Reading a nanobody's interface with ZapA

Our starting design is a 120-residue nanobody that sits against a largely helical surface of ZapA, a cell division protein from Betaproteobacteria. Every complex here is a computed model, and every binding outcome is a prediction drawn from it, not a measurement.

The target sequence: MEQIDVRILDRDYRLAVGPDEKPRLIEAAALVDQTMRAVRDENRLTHLDRIAIGAALQLAEQLILARQPAAPGPDSARRLRAVNEALEAEIRRQESLF

The starting binder: QWQLVESGGGLVQAGGSLRLSCTASGFTVSRNLVGWYRQTAGNEREWVALINPDGSTYYADSVKGRFTISRDNAKNTVYLQMNSLKPEDTAVYYCTAWDLNPRKPYRRYWGQGTPVTVSS

Structure prediction before any mutation:
Amino acid sequence: MEQIDVRILDRDYRLAVGPDEKPRLIEAAALVDQTMRAVRDENRLTHLDRIAIGAALQLAEQLILARQPAAPGPDSARRLRAVNEALEAEIRRQESLF
Amino acid sequence: QWQLVESGGGLVQAGGSLRLSCTASGFTVSRNLVGWYRQTAGNEREWVALINPDGSTYYADSVKGRFTISRDNAKNTVYLQMNSLKPEDTAVYYCTAWDLNPRKPYRRYWGQGTPVTVSS
């Protein structure tokens, strides 16, 4: 086990890290830091424990969303509207026969 | 849309120096995690260096003391100064960035790569 110093919300933390895990831990620390700063600023928080809990909740939400299928893109929405319009036109055509 | 464009690669003799540039568009390098990876044929991309939004820098052991990552916020550019180059540093060097916005899906971006060849 090696140790690495990371900075989160202007504080330094010495963390244990496996031999090949340094860049992933640095990446995670950067994401935590940015999330804590956003939560702090958006909610005007001053206490570290509240900021850390808020950041953990936002990151957990991101994890939950990442496990879901991607939302339909703008092209998909446009195609759905075009199909609906074509179906409505066809229904009107058939109604004129009765 | 986020783009990363690397430049500055080329051929250099062992012991020489090069400076790579990575110019970003669509985002601000000072607000995101940006870094350099490198790849040799048939291998996975290897981490080289990272710079945090707060300016903290990190290096792989193989380049520590020889390479320096830095940025110029006015040019929205991240640099990799490579000194005391060795033939083992021969690779395609890629700039990468992570979207750290907590309101968006977590996503990673790569540039096209810039080849560096270090002759013995």
């Amino acid at each position: 086990m090696e140790q690495i110093d990371v900075r989160i919300l202007d504080r330094d933390y010495r963390l244990a890290v496996g031999p090949d895990e340094k860049p992933r831990l640095i990446e995670a620390a950067a994401l935590v830091d940015q999330t804590m700063r956003a939560v702090r600023d958006e909610n005007r928080l001053t206490h570290l424990d509240r900021i850390a809990i808020g950041a953990a909740l936002q990151l957990a939400e991101q994890l939950i969303l990442a496990r879901q299928p991607a939302a339909p893109g703008p092209d998909s929405a446009r195609r759905l509207r075009a199909v609906n319009e074509a179906l409505e036109a066809e229904i009107r055509r058939q109604e004129s026969l009765f | 849309q986020w783009q990363l464009v690397e430049s500055g690669g080329g051929l250099v003799q062992a012991g020489g120096s090069l400076r790579l540039s990575c110019t970003a568009s669509g985002f601000t390098v000072s607000r995101n995690l940006v870094g350099w990876y490198r790849q040799t044929a048939g291998n996975e991309r290897e981490w080289v260096a990272l710079i945090n939004p707060d300016g903290s820098t990190y290096y792989a052991d193989s380049v520590k003391g020889r390479f320096t990552i830095s940025r110029d916020n006015a040019k929205n550019t991240v640099y990799l100064q490579m000194n005391s180059l060795k033939p083992e540093d021969t690779a395609v060097y890629y700039c990468t960035a992570w979207d750290l916005n907590p309101r968006k899906p977590y996503r990673r971006y790569w540039g096209q790569g810039t080849p560096v060849t270090v002759s013995s």

Numbering runs sequentially along each chain, not by an antibody scheme. The binder's framework residue W47 and CDR2 residues L50 and Y58 gather around target I26, while its D61 pairs with target K22. From CDR1, L33 rests on target E27 and A30, and CDR3 stretches from target E27 to E42 and Q62. Each step mutates the parent sequence, meaning the best binder so far.

1. S56E changes a CDR2 serine that grazes target R7, and Y106W a CDR3 tyrosine that hydrogen-bonds to target E27 and lies against L31. Is this variant predicted to bind more tightly than the parent sequence? No, less tightly. It has no reliable pose, so the contacts cannot tell us which mutation is responsible.

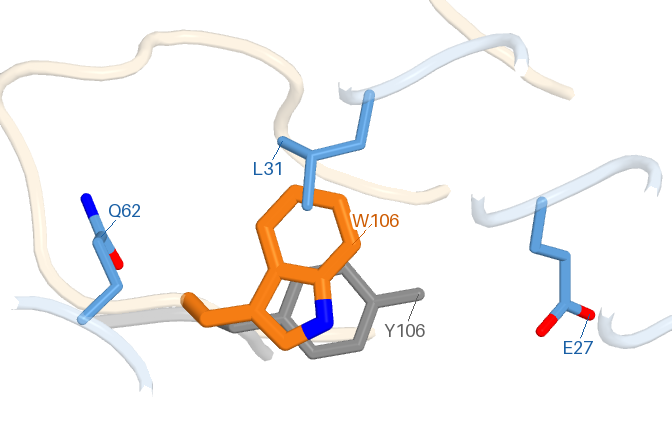
Y106W beside target E27, L31 and Q62, with the old side chain gray, the new one orange and target residues blue. Dashes in these pictures mark polar contacts in a single prediction; only those that persist from model to model count as bonds in the text.

2. L50I alters the CDR2 leucine resting on target P23 and I26, and R103K the CDR3 arginine that forms a salt bridge with target E42. Tighter or looser binding? Far looser, by prediction. Both mutations look conservative, yet the model cannot place the binder with confidence. Shape and reach may matter beyond chemical class.

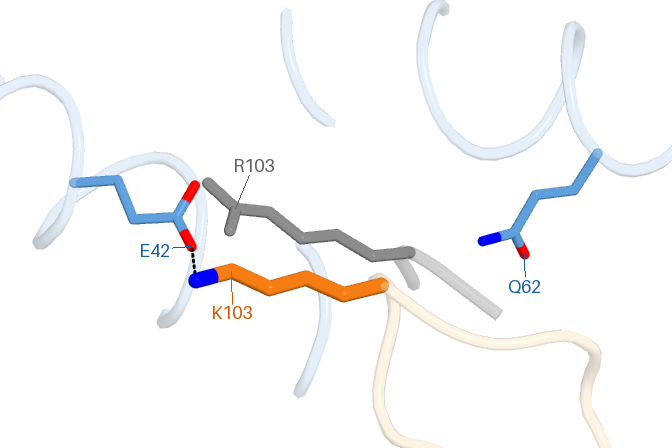
R103K with target E42 and Q62.

3. R103L alone replaces that partner of target E42 with a nonpolar side chain. Does it strengthen the binder's hold? No, predicted binding gets weaker. There is no dependable pose to inspect, but leucine cannot form a salt bridge, which is a plausible cause.

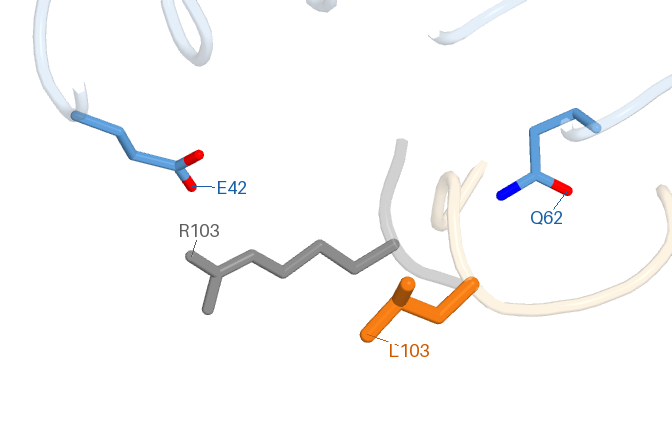
R103L, laid onto the earlier design's pose, with target E42 and Q62.

4. In CDR2, L50S shrinks the leucine on target P23 and I26, and S56Q lengthens the serine near target R7. True or false: this variant binds less tightly than the parent sequence? False; computed binding is roughly equal, and the parent stays. S50 only brushes target I26, as Q56 does target R7 and D12. The binder's L33 now also meets target I26, perhaps making up for the lost packing.

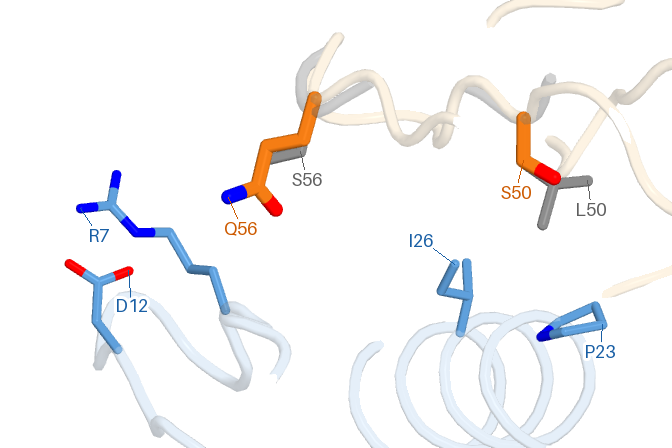
L50S and S56Q with target R7, D12, P23 and I26.

5. Y58N removes a CDR2 ring lying on target I4 and I26, and R103S removes the charge facing target E42. Should we expect tighter binding to ZapA? No; predicted binding is far weaker. No convincing pose emerges. Giving up contacts at two separate sites may be too much, though we cannot divide the blame.

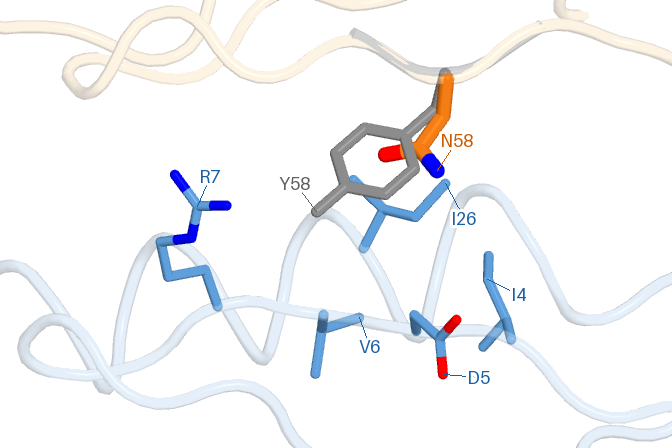
Y58N, laid onto the earlier design's pose, with target I4, D5, V6, R7 and I26.

6. D54F replaces a CDR2 aspartate that skims target R7, and K104R a CDR3 lysine that just reaches target Q62. Does the pair hurt or help? It helps predicted binding, and both mutations enter the parent sequence. F54 lies against target R7, D33 and R37, and binder L33 gains contact with target I26, while R104 finds no lasting partner. An aromatic ring can rest well along arginine side chains, so that packing may contribute, but neither mutation is tested alone.

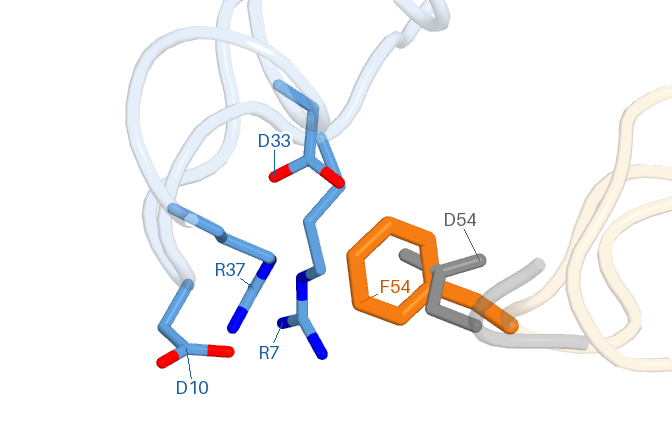
D54F with target R7, D10, D33 and R37.

7. L50D puts an acid where leucine covers target P23 and I26, and R108K changes a CDR3 arginine with no stable target contact. Does this variant bind more tightly than the new parent sequence? No, less tightly in the model. D50 hardly reaches target I26. K108 forms a salt bridge with target E27, but binder Y106 loses its hold on that glutamate. Either this loss or a charge beside a nonpolar patch could outweigh the gain.

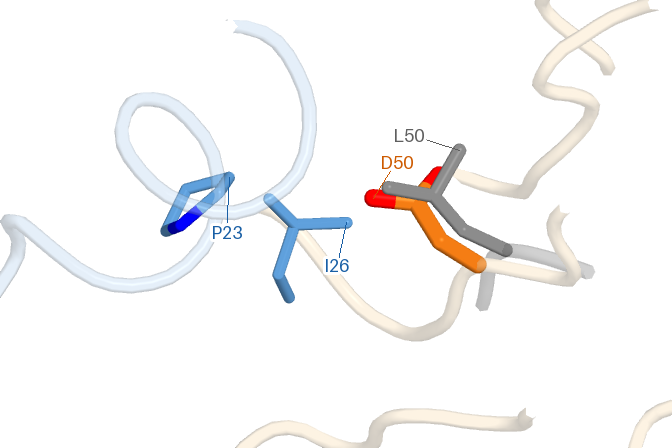
L50D with target P23 and I26.

8. L50D, again at the leucine on target P23 and I26, now comes with Y106L, at the tyrosine on target E27 and L31. Tighter or looser? Much looser, the prediction says, with no trustworthy pose. Leucine cannot supply the tyrosine's hydrogen bond, which may compound any cost of the aspartate.

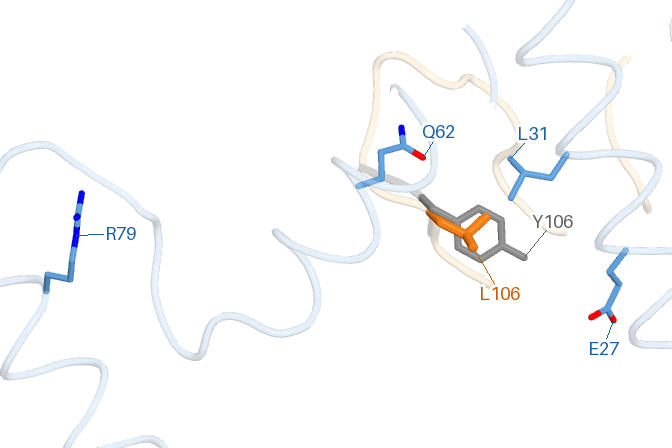
Y106L with target E27, L31, Q62 and R79.

9. L100V shortens a CDR3 leucine nestled against target A30, L31 and Q34. Does it strengthen the hold on ZapA? No, modelled binding weakens. Valine keeps target L31 and Q34 but loses A30, suggesting that leucine's extra length is needed to span this stretch of helix.

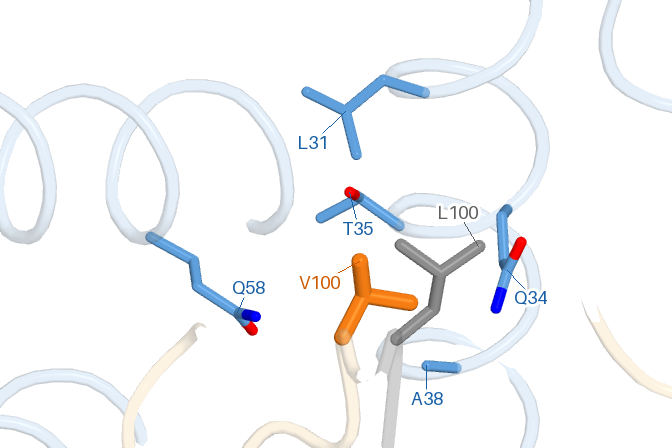
L100V, with the old binder laid onto the new pose, beside target L31, Q34, T35, A38 and Q58.

10. V34L changes a CDR1 valine with no persistent target contact, and W98V a CDR3 tryptophan that presses on and hydrogen-bonds to target E27. True or false: this variant binds less tightly? False; it is predicted to bind more tightly, and both mutations are carried forward. Binder L34 makes no steady contact either, and V98 still touches target E27. Binder R108 gains a salt bridge to that glutamate and P102 meets target Q34, although binder L33 leaves target I26 and A30. Less bulk may let CDR3 settle differently, but an indirect effect of V34L is also possible.

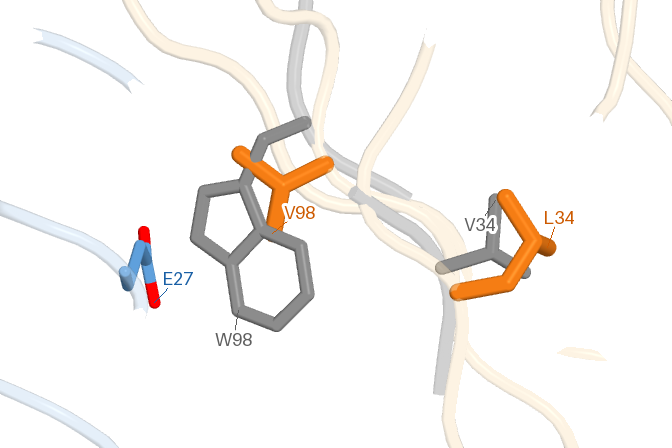
W98V and V34L with target E27.

11. V98R puts a positive charge where valine touches the acidic target E27. Does this variant bind ZapA more tightly than the parent sequence? No; computed binding is weaker. R98 does form the salt bridge, but binder Y106 loses its hydrogen bond and packing with target E27, and binder P102 leaves target Q34. The arginine seems to displace more than it supplies.

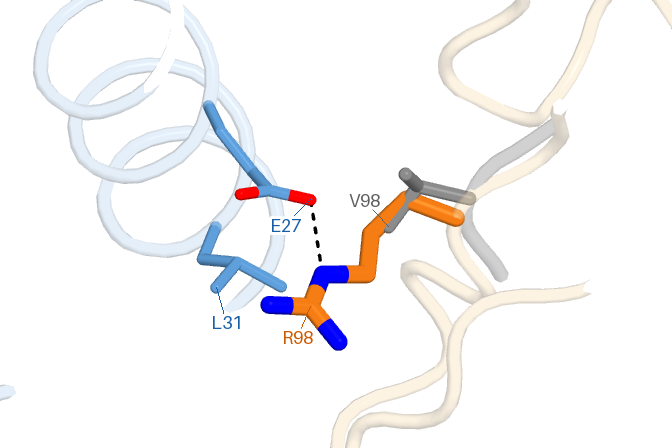
V98R with target E27 and L31.

12. Y58N replaces a tyrosine that now touches target I26 and hydrogen-bonds to the backbone of target D5, while Y106V replaces the one on target E27 and L31. Do they hurt or help? They hurt predicted binding badly. N58 keeps target I26 and V106 keeps target L31, but both hydrogen bonds disappear, and binder F54 slips off target R7. The shorter side chains probably cannot cover what the rings do.

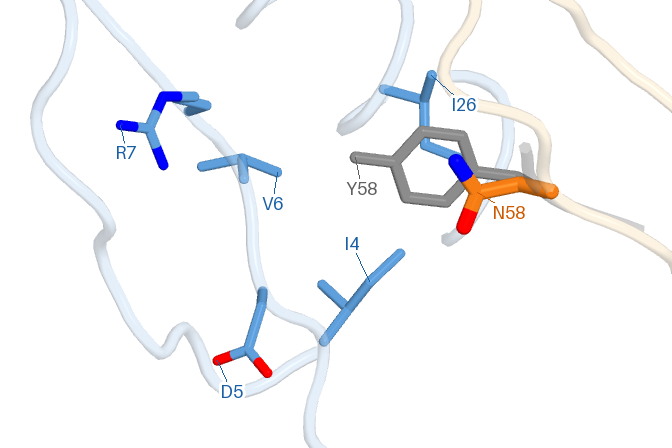
Y58N with target I4, D5, V6, R7 and I26.

13. D99T changes a CDR3 aspartate in only glancing contact with target L31. Is the variant expected to bind more tightly than its parent? No, less tightly. Threonine makes the same faint contact, yet binder F54, V98 and P102 lose their packing on target R7, E27 and Q34, respectively. Perhaps the aspartate helps hold the loop in shape.

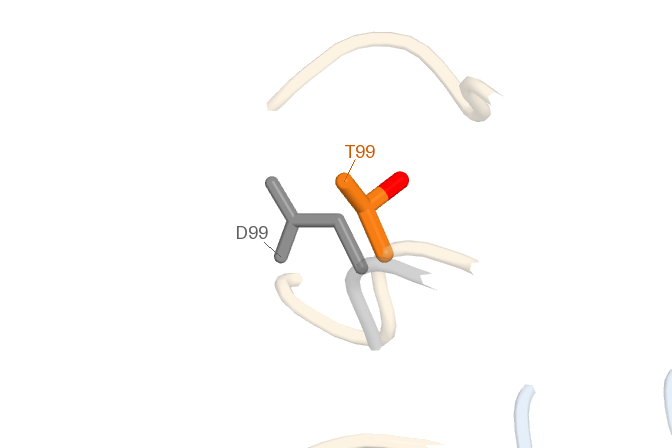
D99T, with no target residue close enough to be drawn.

14. P102R replaces a CDR3 proline that sits on target Q34 and T35 and whose backbone hydrogen-bonds to target Q58 and Q62. With it, Y106D replaces the tyrosine on target E27 and L31. Tighter or looser? Looser, as modelled. R102 merely grazes target Q62 and D106 has no stable contact, though binder N101 and R103 gain hydrogen bonds to target Q34 and Q58. Repulsion between D106 and target E27 may contribute, as may arginine's bulk.

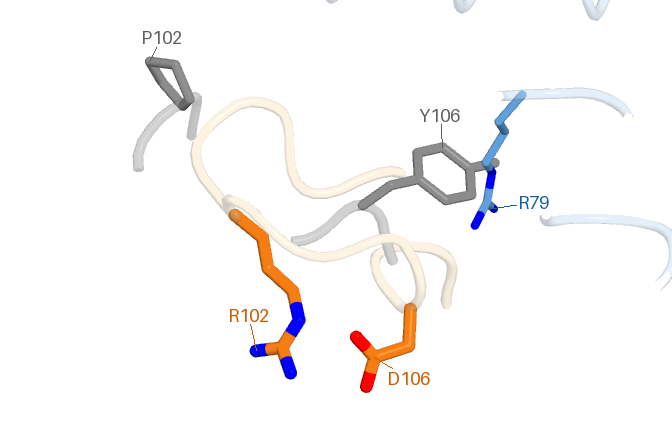
P102R and Y106D, with the old binder laid onto the new pose and target R79 drawn.

15. L33D makes an acid of the CDR1 leucine leaning on target E27. Does that strengthen the binder's grip? No, predicted binding becomes far weaker. The model finds no reliable pose, but trading a packing contact for two neighboring negative charges is a likely cause.

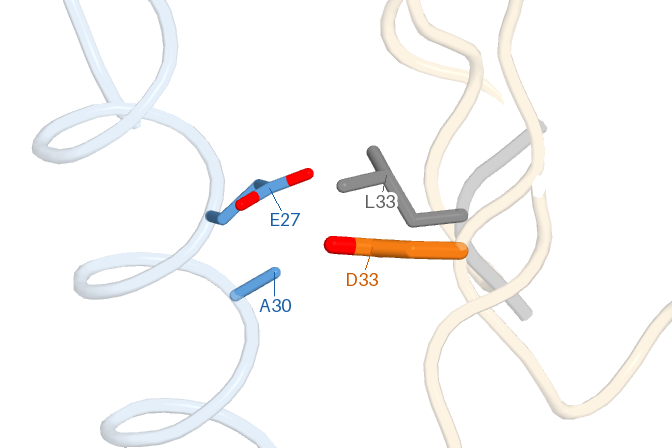
L33D with target E27 and A30.

16. Y106L, this time alone, replaces the tyrosine that hydrogen-bonds to target E27 and touches L31. True or false: the variant binds less tightly than the parent sequence? True, according to the prediction. L106 makes no lasting target contact, and binder P102 loses target Q34. Hydrophobicity alone apparently cannot stand in for the ring's reach and its hydroxyl.

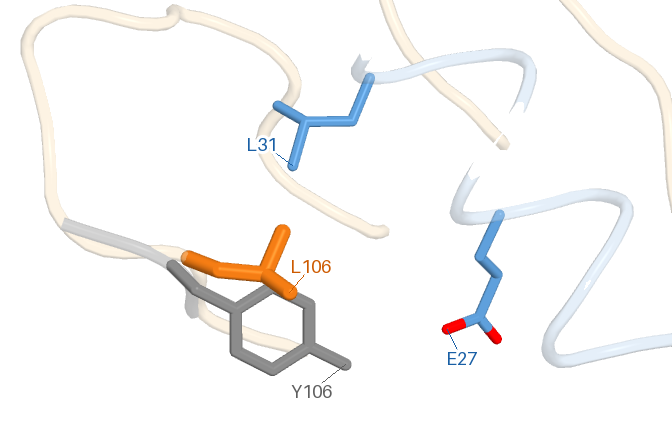
Y106L with target E27 and L31.

17. P102S puts serine in place of the proline on target Q34 and T35, whose backbone bonds to target Q58 and Q62. Does this variant bind ZapA more tightly? Yes, it is predicted to, and it becomes the parent sequence. S102 hydrogen-bonds to target T35 and Q58 and keeps the backbone bond to Q62, while binder R103 gains packing on target Q58. A small hydroxyl side chain seems well matched to these polar neighbors.

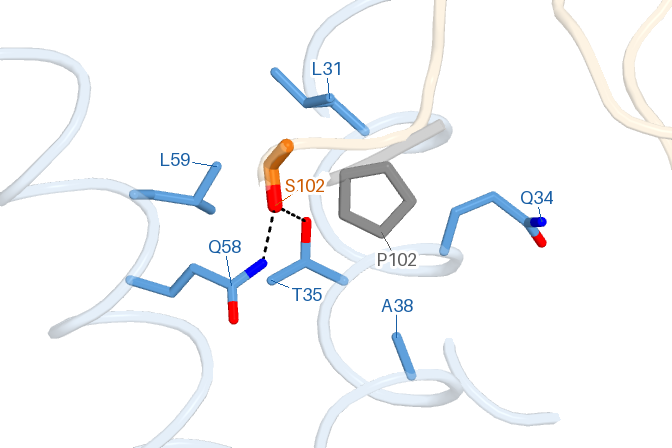
P102S with target L31, Q34, T35, A38, Q58 and L59.

18. Y58F takes the hydroxyl off the tyrosine that lies on target I4 and I26 and bonds to the backbone of target D5. Does it hurt or help? Neither; predicted binding is about the same, and the parent sequence stays. F58 loses the hydrogen bond but keeps both isoleucines, so the ring probably does most of the work.

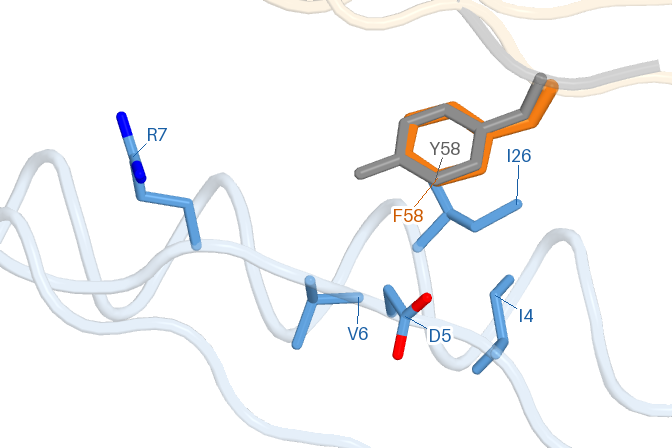
Y58F with target I4, D5, V6, R7 and I26.

The best design is the one from step 17, carrying V34L, D54F, W98V, P102S and K104R. It is predicted to bind far better than the start, and its interface is modelled with confidence.

Its sequence: QWQLVESGGGLVQAGGSLRLSCTASGFTVSRNLLGWYRQTAGNEREWVALINPFGSTYYADSVKGRFTISRDNAKNTVYLQMNSLKPEDTAVYYCTAVDLNSRRPYRRYWGQGTPVTVSS

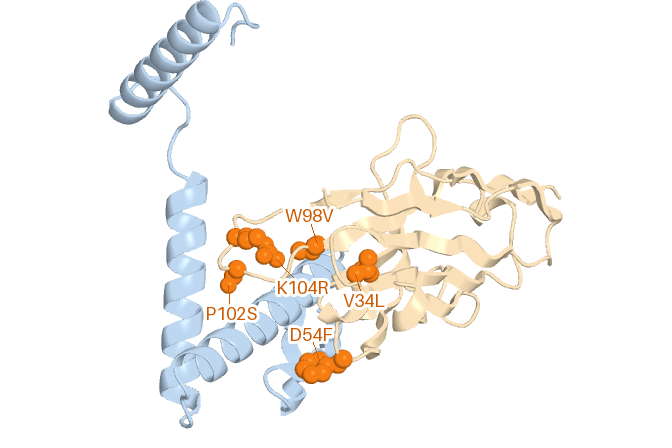
The whole final complex, with ZapA pale blue, the binder pale orange and the side chains that differ from the start as orange spheres.

What, then, does ZapA want from a binder? The predictions favor an aromatic ring at binder position 58 over target I4 and I26, with the hydroxyl optional, and leucine over valine at 100. Around target E27 they favor the binder's L33 and Y106, along with a compact V98 and a salt bridge from R108. Farther along, they favor a small hydrogen-bonding residue at 102 for target T35 and Q58, and arginine at 103 for target E42. Binder F54 appears to suit target R7, D33 and R37, though its benefit, like that of V98, is seen only alongside a second mutation.

The predictions argue against acids at binder position 33 and, less certainly, at 50 and 106, and against replacing D99 merely because it touches so little. They also caution against a new salt bridge to target E27 that comes at the cost of the binder's Y106 contact.